Student: The target is a DUF2795 domain-containing protein from Pseudomonadota: MNDILNRIKQNHREPSEQLSQAQEILRQSIPDEDKYQQIETLAKQAPSYEREQFGDLLSNLVLRSDSNGG

The starting antibody Fv, numbered sequentially along each chain, is: VH: EVQLLESGGRLVQPGGSLTLSCAASGFTYRVYGSSWLRQAPGKGLEWVSGIQVAVDAEYYAASVKGRFTISRDNSKNTLYLQMNSLTADDTAVYYCAKFTFSLRSGGYNFYWGQGTLVTVSS VL: DIQMTQSPSTLSASVGDRVNITCRASQSIENFLAWYQQKPGKAPKFLMYKASYLQTGVPSRFSGSGSGTEFTLTISSLQPDDFATYYCQHLPLVSLTFGQGTKVEIK

Predicted structure:
């Protein structure tokens, strides 16, 4: 039964609660280091099939951070 | 001082196996990714495998997928590459590399070891 | 997969010359491109990131430009220390794609 529910969830475009929270954190006006730490924590709680999506969020945060020099 | 030291490269026969190690020390910035790269004699740089540290996601080049396994031991600050079913095409200098970043001060760095030679020959 | 293509493969130049090296991506990579310098028997040196940002300690005669699919590394006045092979690389930071390299050698 969990396999059927997982397939249905995977076919939907709706993110998990953790992924939705991570996307909201990216919109907040807090330091990028705090964003990274909070999103990293959410990734550990999220379904394993979202691992790559969390990786992409963290990559974009690192590449697009205003604190990246010059 | 940041240091990366690869070890384990040697001569092996085709079809053989080998494990490479990379000992890391002196990192003060957050490591984003840890990677193995290789360079065949007289050839360009080729990415082999990597780990995205925050989510522990493993990635492989198509040429090594199913034959090579990347892993790490955080207690020893060591990155590993298990290589199986080796062929002559795997002959190269293998580099360990780590990508670091600072979200406070900005900037990136990509640290490389000196490399370890793997030769696959009869 | 993104493919990175460099031109020329080899470039002969004299000290003092202006040198341009081109890197083309098979699809848009925005400005997420790095440049490396490698001398024989040594590991690559991280030179530039995000197409135009110099790494600390890199001489100001190096500059980078471009976005999307086409990028250029320029050396405004070639010095003896600059004879090396140069690689471009697409940055997603873990799964790395390199160009095939451009060798800059003495004319």
């Amino acid at each position: 039964m969990n396999d059927i529910l997982n397939r249905i969830k995977q076919n939907h475009r709706e993110p998990s609660e953790q992924l939705s929270q991570a996307q909201e954190i990216l919109r907040q006006s807090i330091p990028d280091e705090d964003k990274y730490q909070q999103i990293e924590t959410l990734a550990k709680q999220a379904p394993s099939y979202e691992r790559e999506q969390f990786g992409d969020l963290l990559s974009n945060l690192v590449l697009r951070s205003d604190s990246n020099g010059g | 001082e940041v240091q990366l030291l690869e070890s384990g490269g040697r001569l092996v026969q085709p079809g053989g196996s080998l494990t490479l190690s990379c000992a890391a020390s002196g990192f003060t910035y957050r490591v984003y990714g840890s990677s193995w790269l290789r360079q065949a004699p007289g050839k360009g740089l080729e990415w082999v495998s990597g780990i995205q540290v925050a989510v522990d996601a493993e990635y492989y080049a198509a040429s090594v997928k199913g034959r090579f396994t990347i892993s790490r031991d955080n207690s020893k600050n060591t990155l590993y590459l298990q290589m199986n079913s080796l062929t002559a095409d795997d002959t190269a200098v293998y580099y360990c590399a780590k990508f670091t970043f600072s979200l406070r001060s900005g900037g990136y760095n990509f640290y490389w070891g000196q490399g370890t030679l793997v030769t696959v020959s009869s | 997969d993104i493919q990175m293509t460099q031109s020329p493969s080899t470039l002969s130049a004299s000290v003092g010359d202006r040198v341009n090296i081109t890197c083309r991506a098979s699809q848009s990579i925005e400005n997420f491109l790095a440049w490396y310098q490698q001398k024989p028997g040594k590991a690559p040196k991280f030179l530039m990131y995000k197409a135009s940002y110099l790494q600390t300690g890199v001489p100001s005669r190096f500059s980078g430009s471009g976005s999307g699919t086409e990028f250029t590394l320029t050396i405004s006045s070639l010095q003896p220390d600059d004879f090396a092979t140069y690689y471009c690389q697409h940055l997603p930071l873990v799964s790395l794609t390199f160009g095939q390299g451009t060798k800059v050698e003495i004319k």

Tutor: Every structure and binding outcome here comes from a computed prediction of the interface, not from a measurement.

Student: Is heavy-chain (HC) L103F a favourable mutation for binding?

Tutor: Yes, it is predicted to be favourable, and it gives us the working design. In CDR-H3, HC Leu103 lies against target Asp32, Glu33 and Tyr36. Phenylalanine keeps these contacts and reaches target Ser65, though a backbone hydrogen bond to Ser67 goes. The broader ring may cover this patch better, but contacts also shift elsewhere.

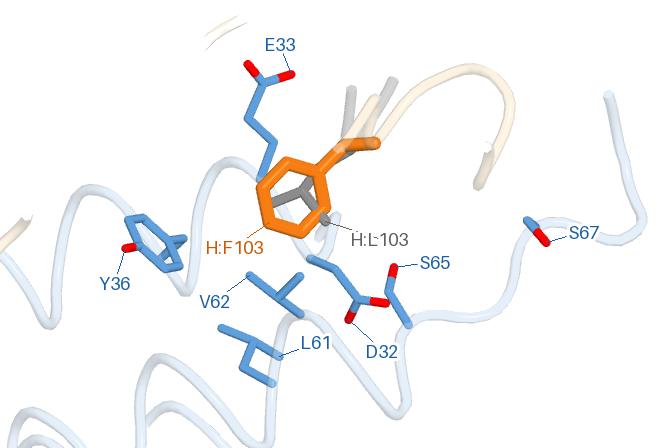
HC L103F, old side chain gray and new orange, with target residues including Asp32, Glu33, Tyr36 and Ser65 in blue. Here and below, any dashes link polar atoms that lie close in one sampled model; some don't hold up in repeat predictions, and the text doesn't count them.

Student: In the model, does HC Q52H + light-chain (LC) F32L tighten or loosen the complex?

Tutor: Neither; modelled binding is about the same, so the working design stays. In CDR-H2, HC His52 trades glutamine's hydrogen bond to target Tyr36 for bonds to Ser59 and the Gly55 backbone, and touches Leu58. In CDR-L1, LC Leu32 keeps target Leu63 but loses Arg64.

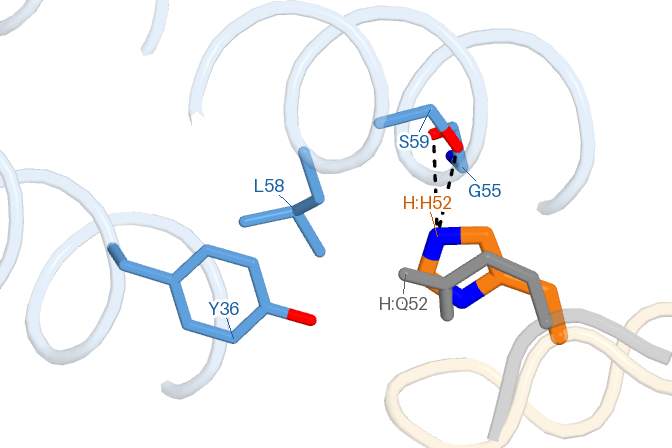
HC Q52H with target Tyr36, Gly55, Leu58 and Ser59.

Student: Does HC Q52H + A57V make the binder less effective?

Tutor: No, it is predicted to be more effective, and both mutations are kept. HC His52 again engages target Gly55, Leu58 and Ser59. HC Val57 meets target Arg51 and Glu52, as alanine does, while nearby HC Val55 gains target Phe54 and Gly55. CDR-H2 may fit the helical surface more closely, though this step alone cannot divide the credit.

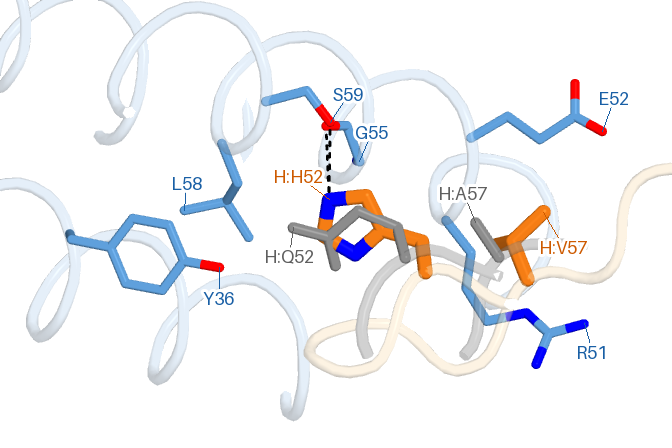
HC Q52H + A57V with target Arg51, Glu52, Gly55, Leu58 and Ser59.

Student: Is HC Y59K + F103W a favourable change?

Tutor: It is neutral in the prediction and is not kept. HC Tyr59 only grazes the target, whereas lysine forms a salt bridge with its Glu52. HC Trp103 adds target Leu61 and Val62 to phenylalanine's contacts. Extra contacts need not help: an exposed salt bridge, for instance, may only repay the cost of displacing water.

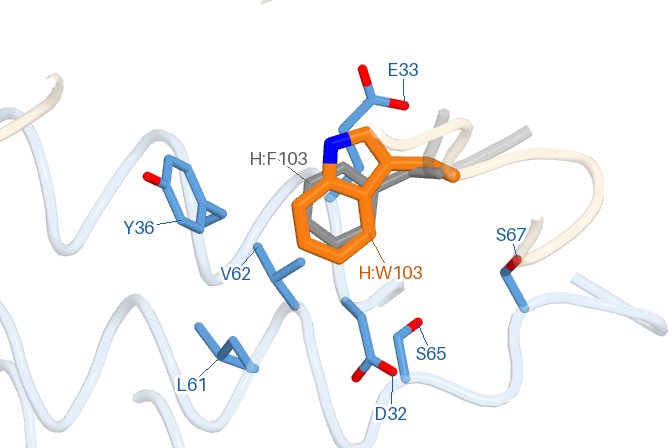
HC F103W with target Asp32, Glu33, Tyr36, Leu61, Val62 and Ser65.

Student: Does HC R30N + H52N tighten or loosen the complex?

Tutor: It loosens the modelled complex, so both are dropped. In CDR-H1, HC Arg30 pairs with target Glu40, a salt bridge that short, uncharged asparagine cannot make. HC Asn52 still bonds to the target Gly55 backbone but loses Leu58 and Ser59, and HC Ala54 leaves target Tyr36 and Glu40. Either mutation could be responsible.

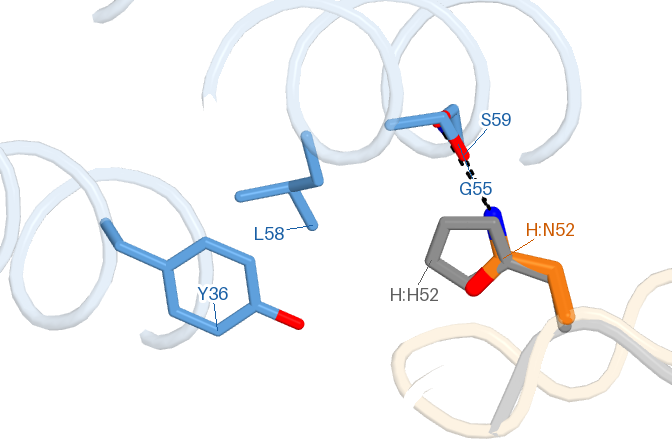
HC H52N with target Tyr36, Gly55, Leu58 and Ser59.

Student: Does HC V55Y render the binder less effective?

Tutor: Yes, far less effective by prediction, so valine stays. HC Val55 rests against target Phe54 and Gly55. Tyrosine contacts Gly55 and Leu58 instead, and HC His52 loses its hold on both. Glycine allows a close approach to a helix, and the bulky ring probably crowds the histidine out.

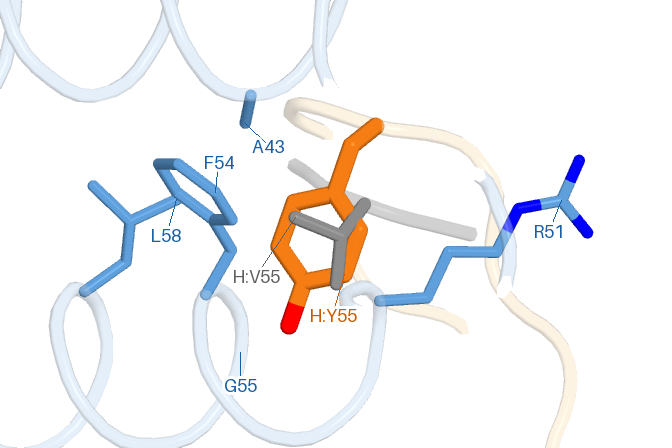
HC V55Y with target Phe54, Gly55 and Leu58.

Student: Could you say whether HC Y108W is favourable?

Tutor: It is predicted to be neither favourable nor harmful, and tyrosine remains. At this CDR-H3 position, tryptophan still touches target Leu63 but lacks tyrosine's hydrogen bond to its backbone, suggesting that the bond contributes little.

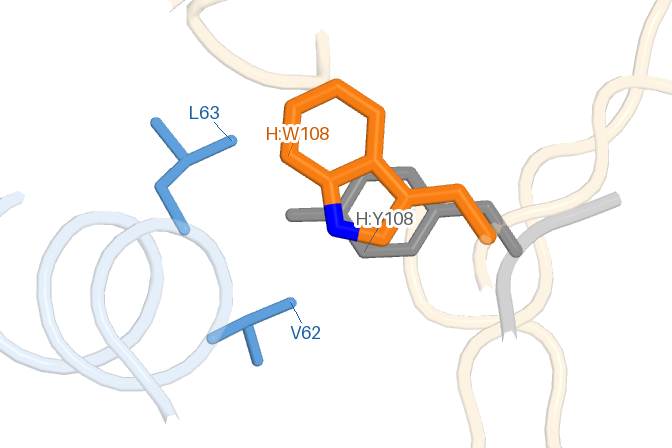
HC Y108W with target Val62 and Leu63.

Student: Does HC V57S make the complex tighter or looser?

Tutor: Neither; computed binding is about level, and the working design keeps valine. Serine retains target Arg51 but loses Glu52. A small polar residue is tolerated beside these charged side chains, so a hydrophobic one seems unnecessary.

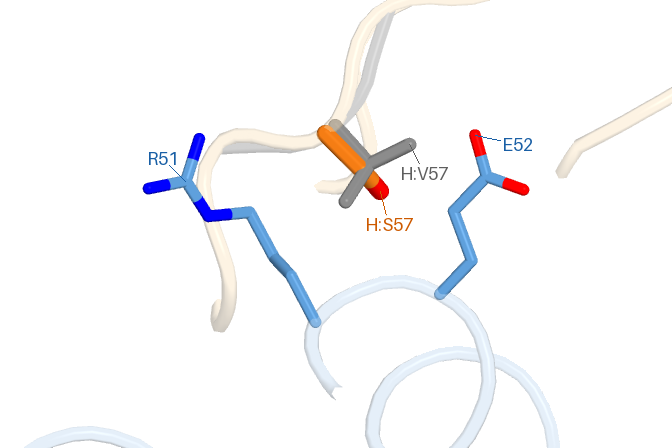
HC V57S with target Arg51 and Glu52.

Student: Does LC F32L alone make the binder less effective?

Tutor: No, it is expected to be about equally effective, and it is not adopted. The smaller leucine again holds target Leu63 and gives up Arg64, so the ring's contact with that arginine appears dispensable.

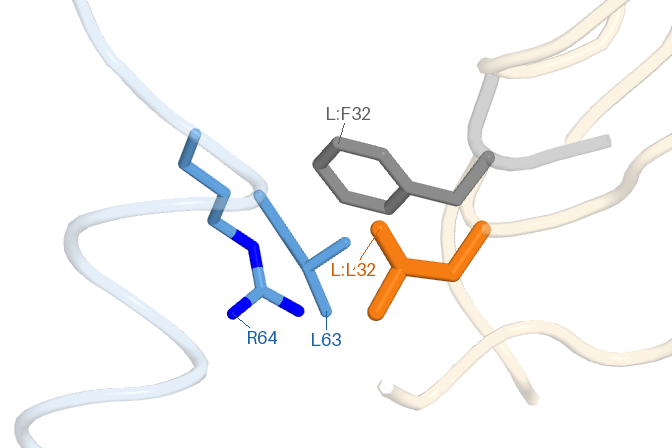
LC F32L with target Leu63 and Arg64.

Student: Is HC Y32F favourable for binding?

Tutor: The prediction is neutral, so tyrosine stays. Either ring at this CDR-H1 position sits against target Tyr36 and Val62. Only the hydroxyl is removed, and it apparently adds little in this design.

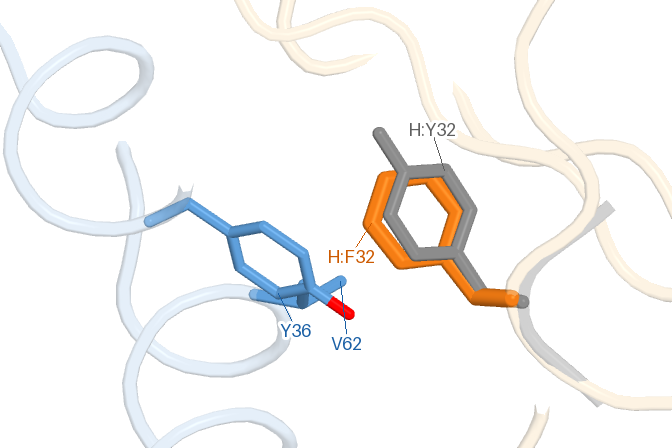
HC Y32F with target Tyr36 and Val62.

Student: In the model, does HC F103S + LC Y53F tighten or loosen the complex?

Tutor: It loosens the predicted complex, and neither is kept. HC Ser103 makes a backbone hydrogen bond to target Glu33 but gives up all the ring's packing against Asp32, Glu33, Tyr36 and Ser65. A new salt bridge from HC Arg104 to target Glu33 does not make up for it. LC position 53, in CDR-L2, has no lasting contact either way, so losing the HC ring is the likelier cause, though it is not isolated.

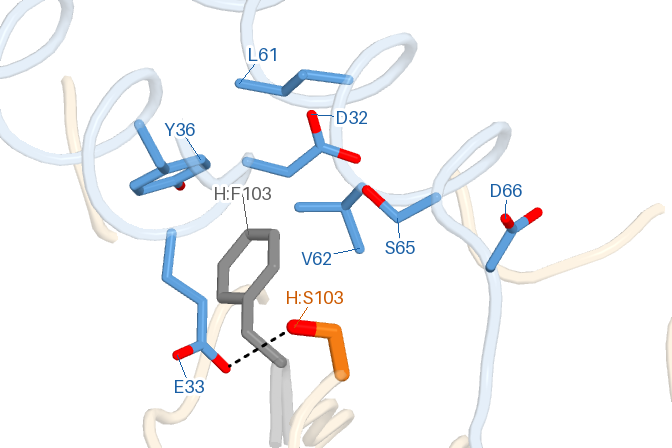
HC F103S with target Asp32, Glu33, Tyr36 and Ser65.

Student: Does HC F101H + LC P92I leave the binder less effective?

Tutor: No, about equally effective in the model, so the working design stands. In CDR-H3, HC His101 keeps phenylalanine's contact with target Val62 and replaces packing against Ser65 with a hydrogen bond, plausibly an even trade. In CDR-L3, LC position 92 only brushes target Leu63 with either side chain.

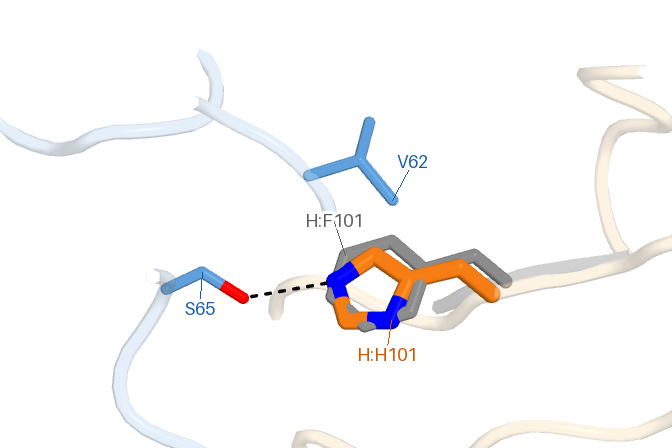
HC F101H with target Val62 and Ser65.

Student: Is HC G33V + S105T a favourable step?

Tutor: Yes, it is predicted to be favourable, and both join the working design. HC position 33, in CDR-H1, has no persistent target contact before or after. In CDR-H3, HC Ser105 skims target Ser67 and Gly70, and threonine skims only Ser67. HC Tyr108 even loses target Leu63. The contacts do not explain the gain; these beta-branched residues might steady their loops, but that is conjecture.

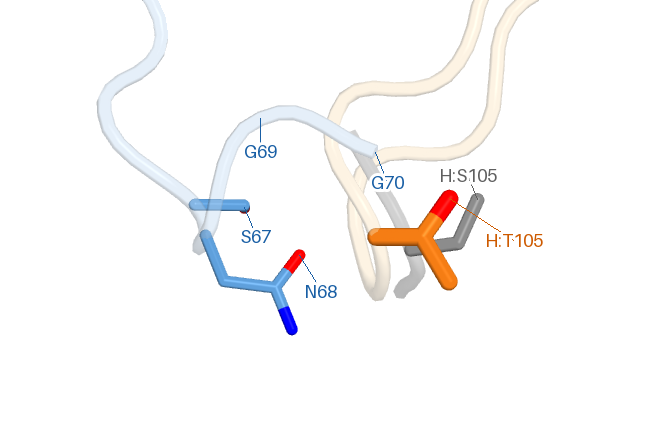
HC S105T with target Ser67, Asn68, Gly69 and Gly70.

Student: Does LC F32L + L93M tighten or loosen the complex?

Tutor: Neither; modelled binding hardly moves, and the pair is set aside. LC Leu32 again loses target Arg64. In CDR-L3, LC Met93 covers target Ser59, Val62 and Leu63 just as leucine does.

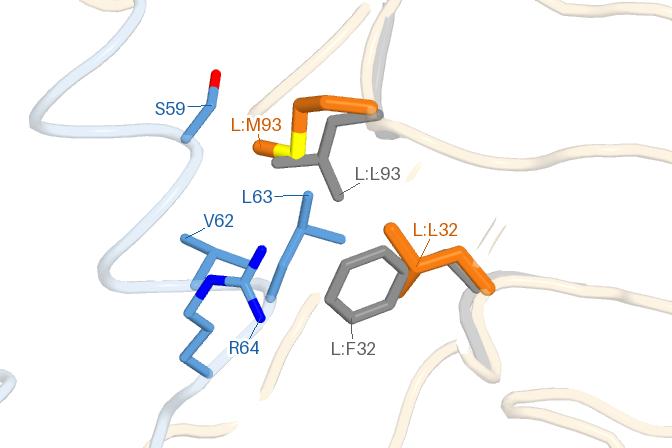
LC F32L + L93M with target Ser59, Val62, Leu63 and Arg64.

Student: Does LC L93M by itself render the binder less effective?

Tutor: No, it is predicted to be about as effective, and leucine stays. Methionine, similarly sized and hydrophobic, meets the same target residues. HC Tyr108 regains its packing and hydrogen bond with target Leu63, without evident benefit.

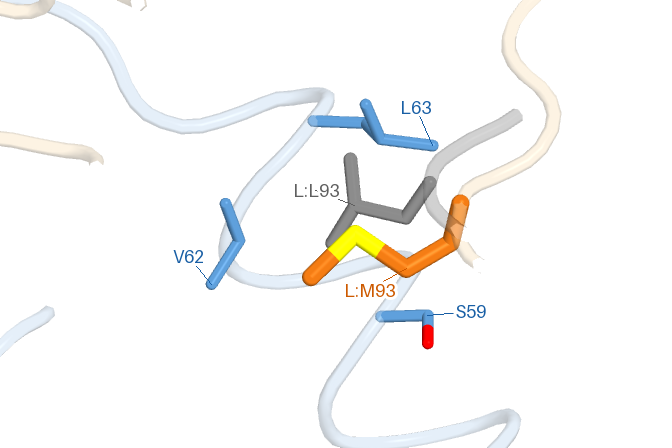
LC L93M with target Ser59, Val62 and Leu63.

Student: Which design is best overall?

Tutor: The one carrying HC G33V + Q52H + A57V + L103F + S105T. It is predicted to bind far better than the start, with a confidently modelled interface: VH: EVQLLESGGRLVQPGGSLTLSCAASGFTYRVYVSSWLRQAPGKGLEWVSGIHVAVDVEYYAASVKGRFTISRDNSKNTLYLQMNSLTADDTAVYYCAKFTFSFRTGGYNFYWGQGTLVTVSS VL: DIQMTQSPSTLSASVGDRVNITCRASQSIENFLAWYQQKPGKAPKFLMYKASYLQTGVPSRFSGSGSGTEFTLTISSLQPDDFATYYCQHLPLVSLTFGQGTKVEIK

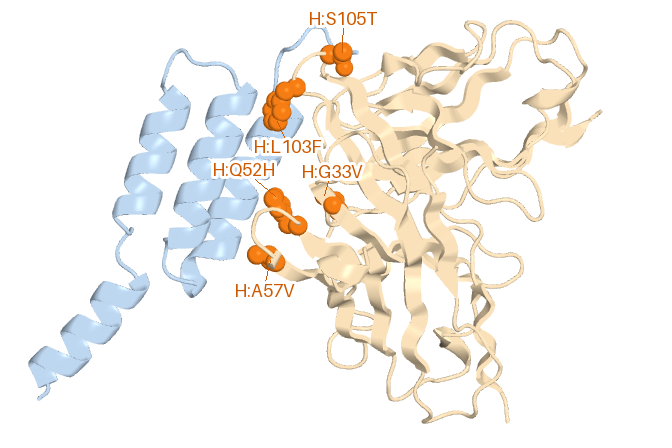
The whole final complex, target pale blue and binder pale orange, with side chains that differ from the start as orange spheres.

Student: What does this target want from a binder?

Tutor: The predictions favour an aromatic ring at HC 103 against target Asp32, Glu33, Tyr36 and Ser65; phenylalanine suffices, and tryptophan brings no evident gain. They also favour a compact CDR-H2, with HC His52 and Val55 around target Gly55, and valine or serine at HC 57. HC Arg30 supplies a positive charge opposite target Glu40, though its worth is not tested separately. HC Val33 and Thr105 help as a pair, for unclear reasons.

Around target Val62 and Leu63, HC 32, HC 101, LC 32 and LC 93 supply rings or hydrophobic side chains and tolerate some substitution. LC Glu30 pairs with target Arg64, and LC Lys50 bonds to the target Leu63 backbone, but neither is varied.

Above all, the predictions argue against tyrosine's bulk at HC 55. They also discourage shrinking HC 103 to serine, or replacing HC Arg30 and His52 together with asparagine.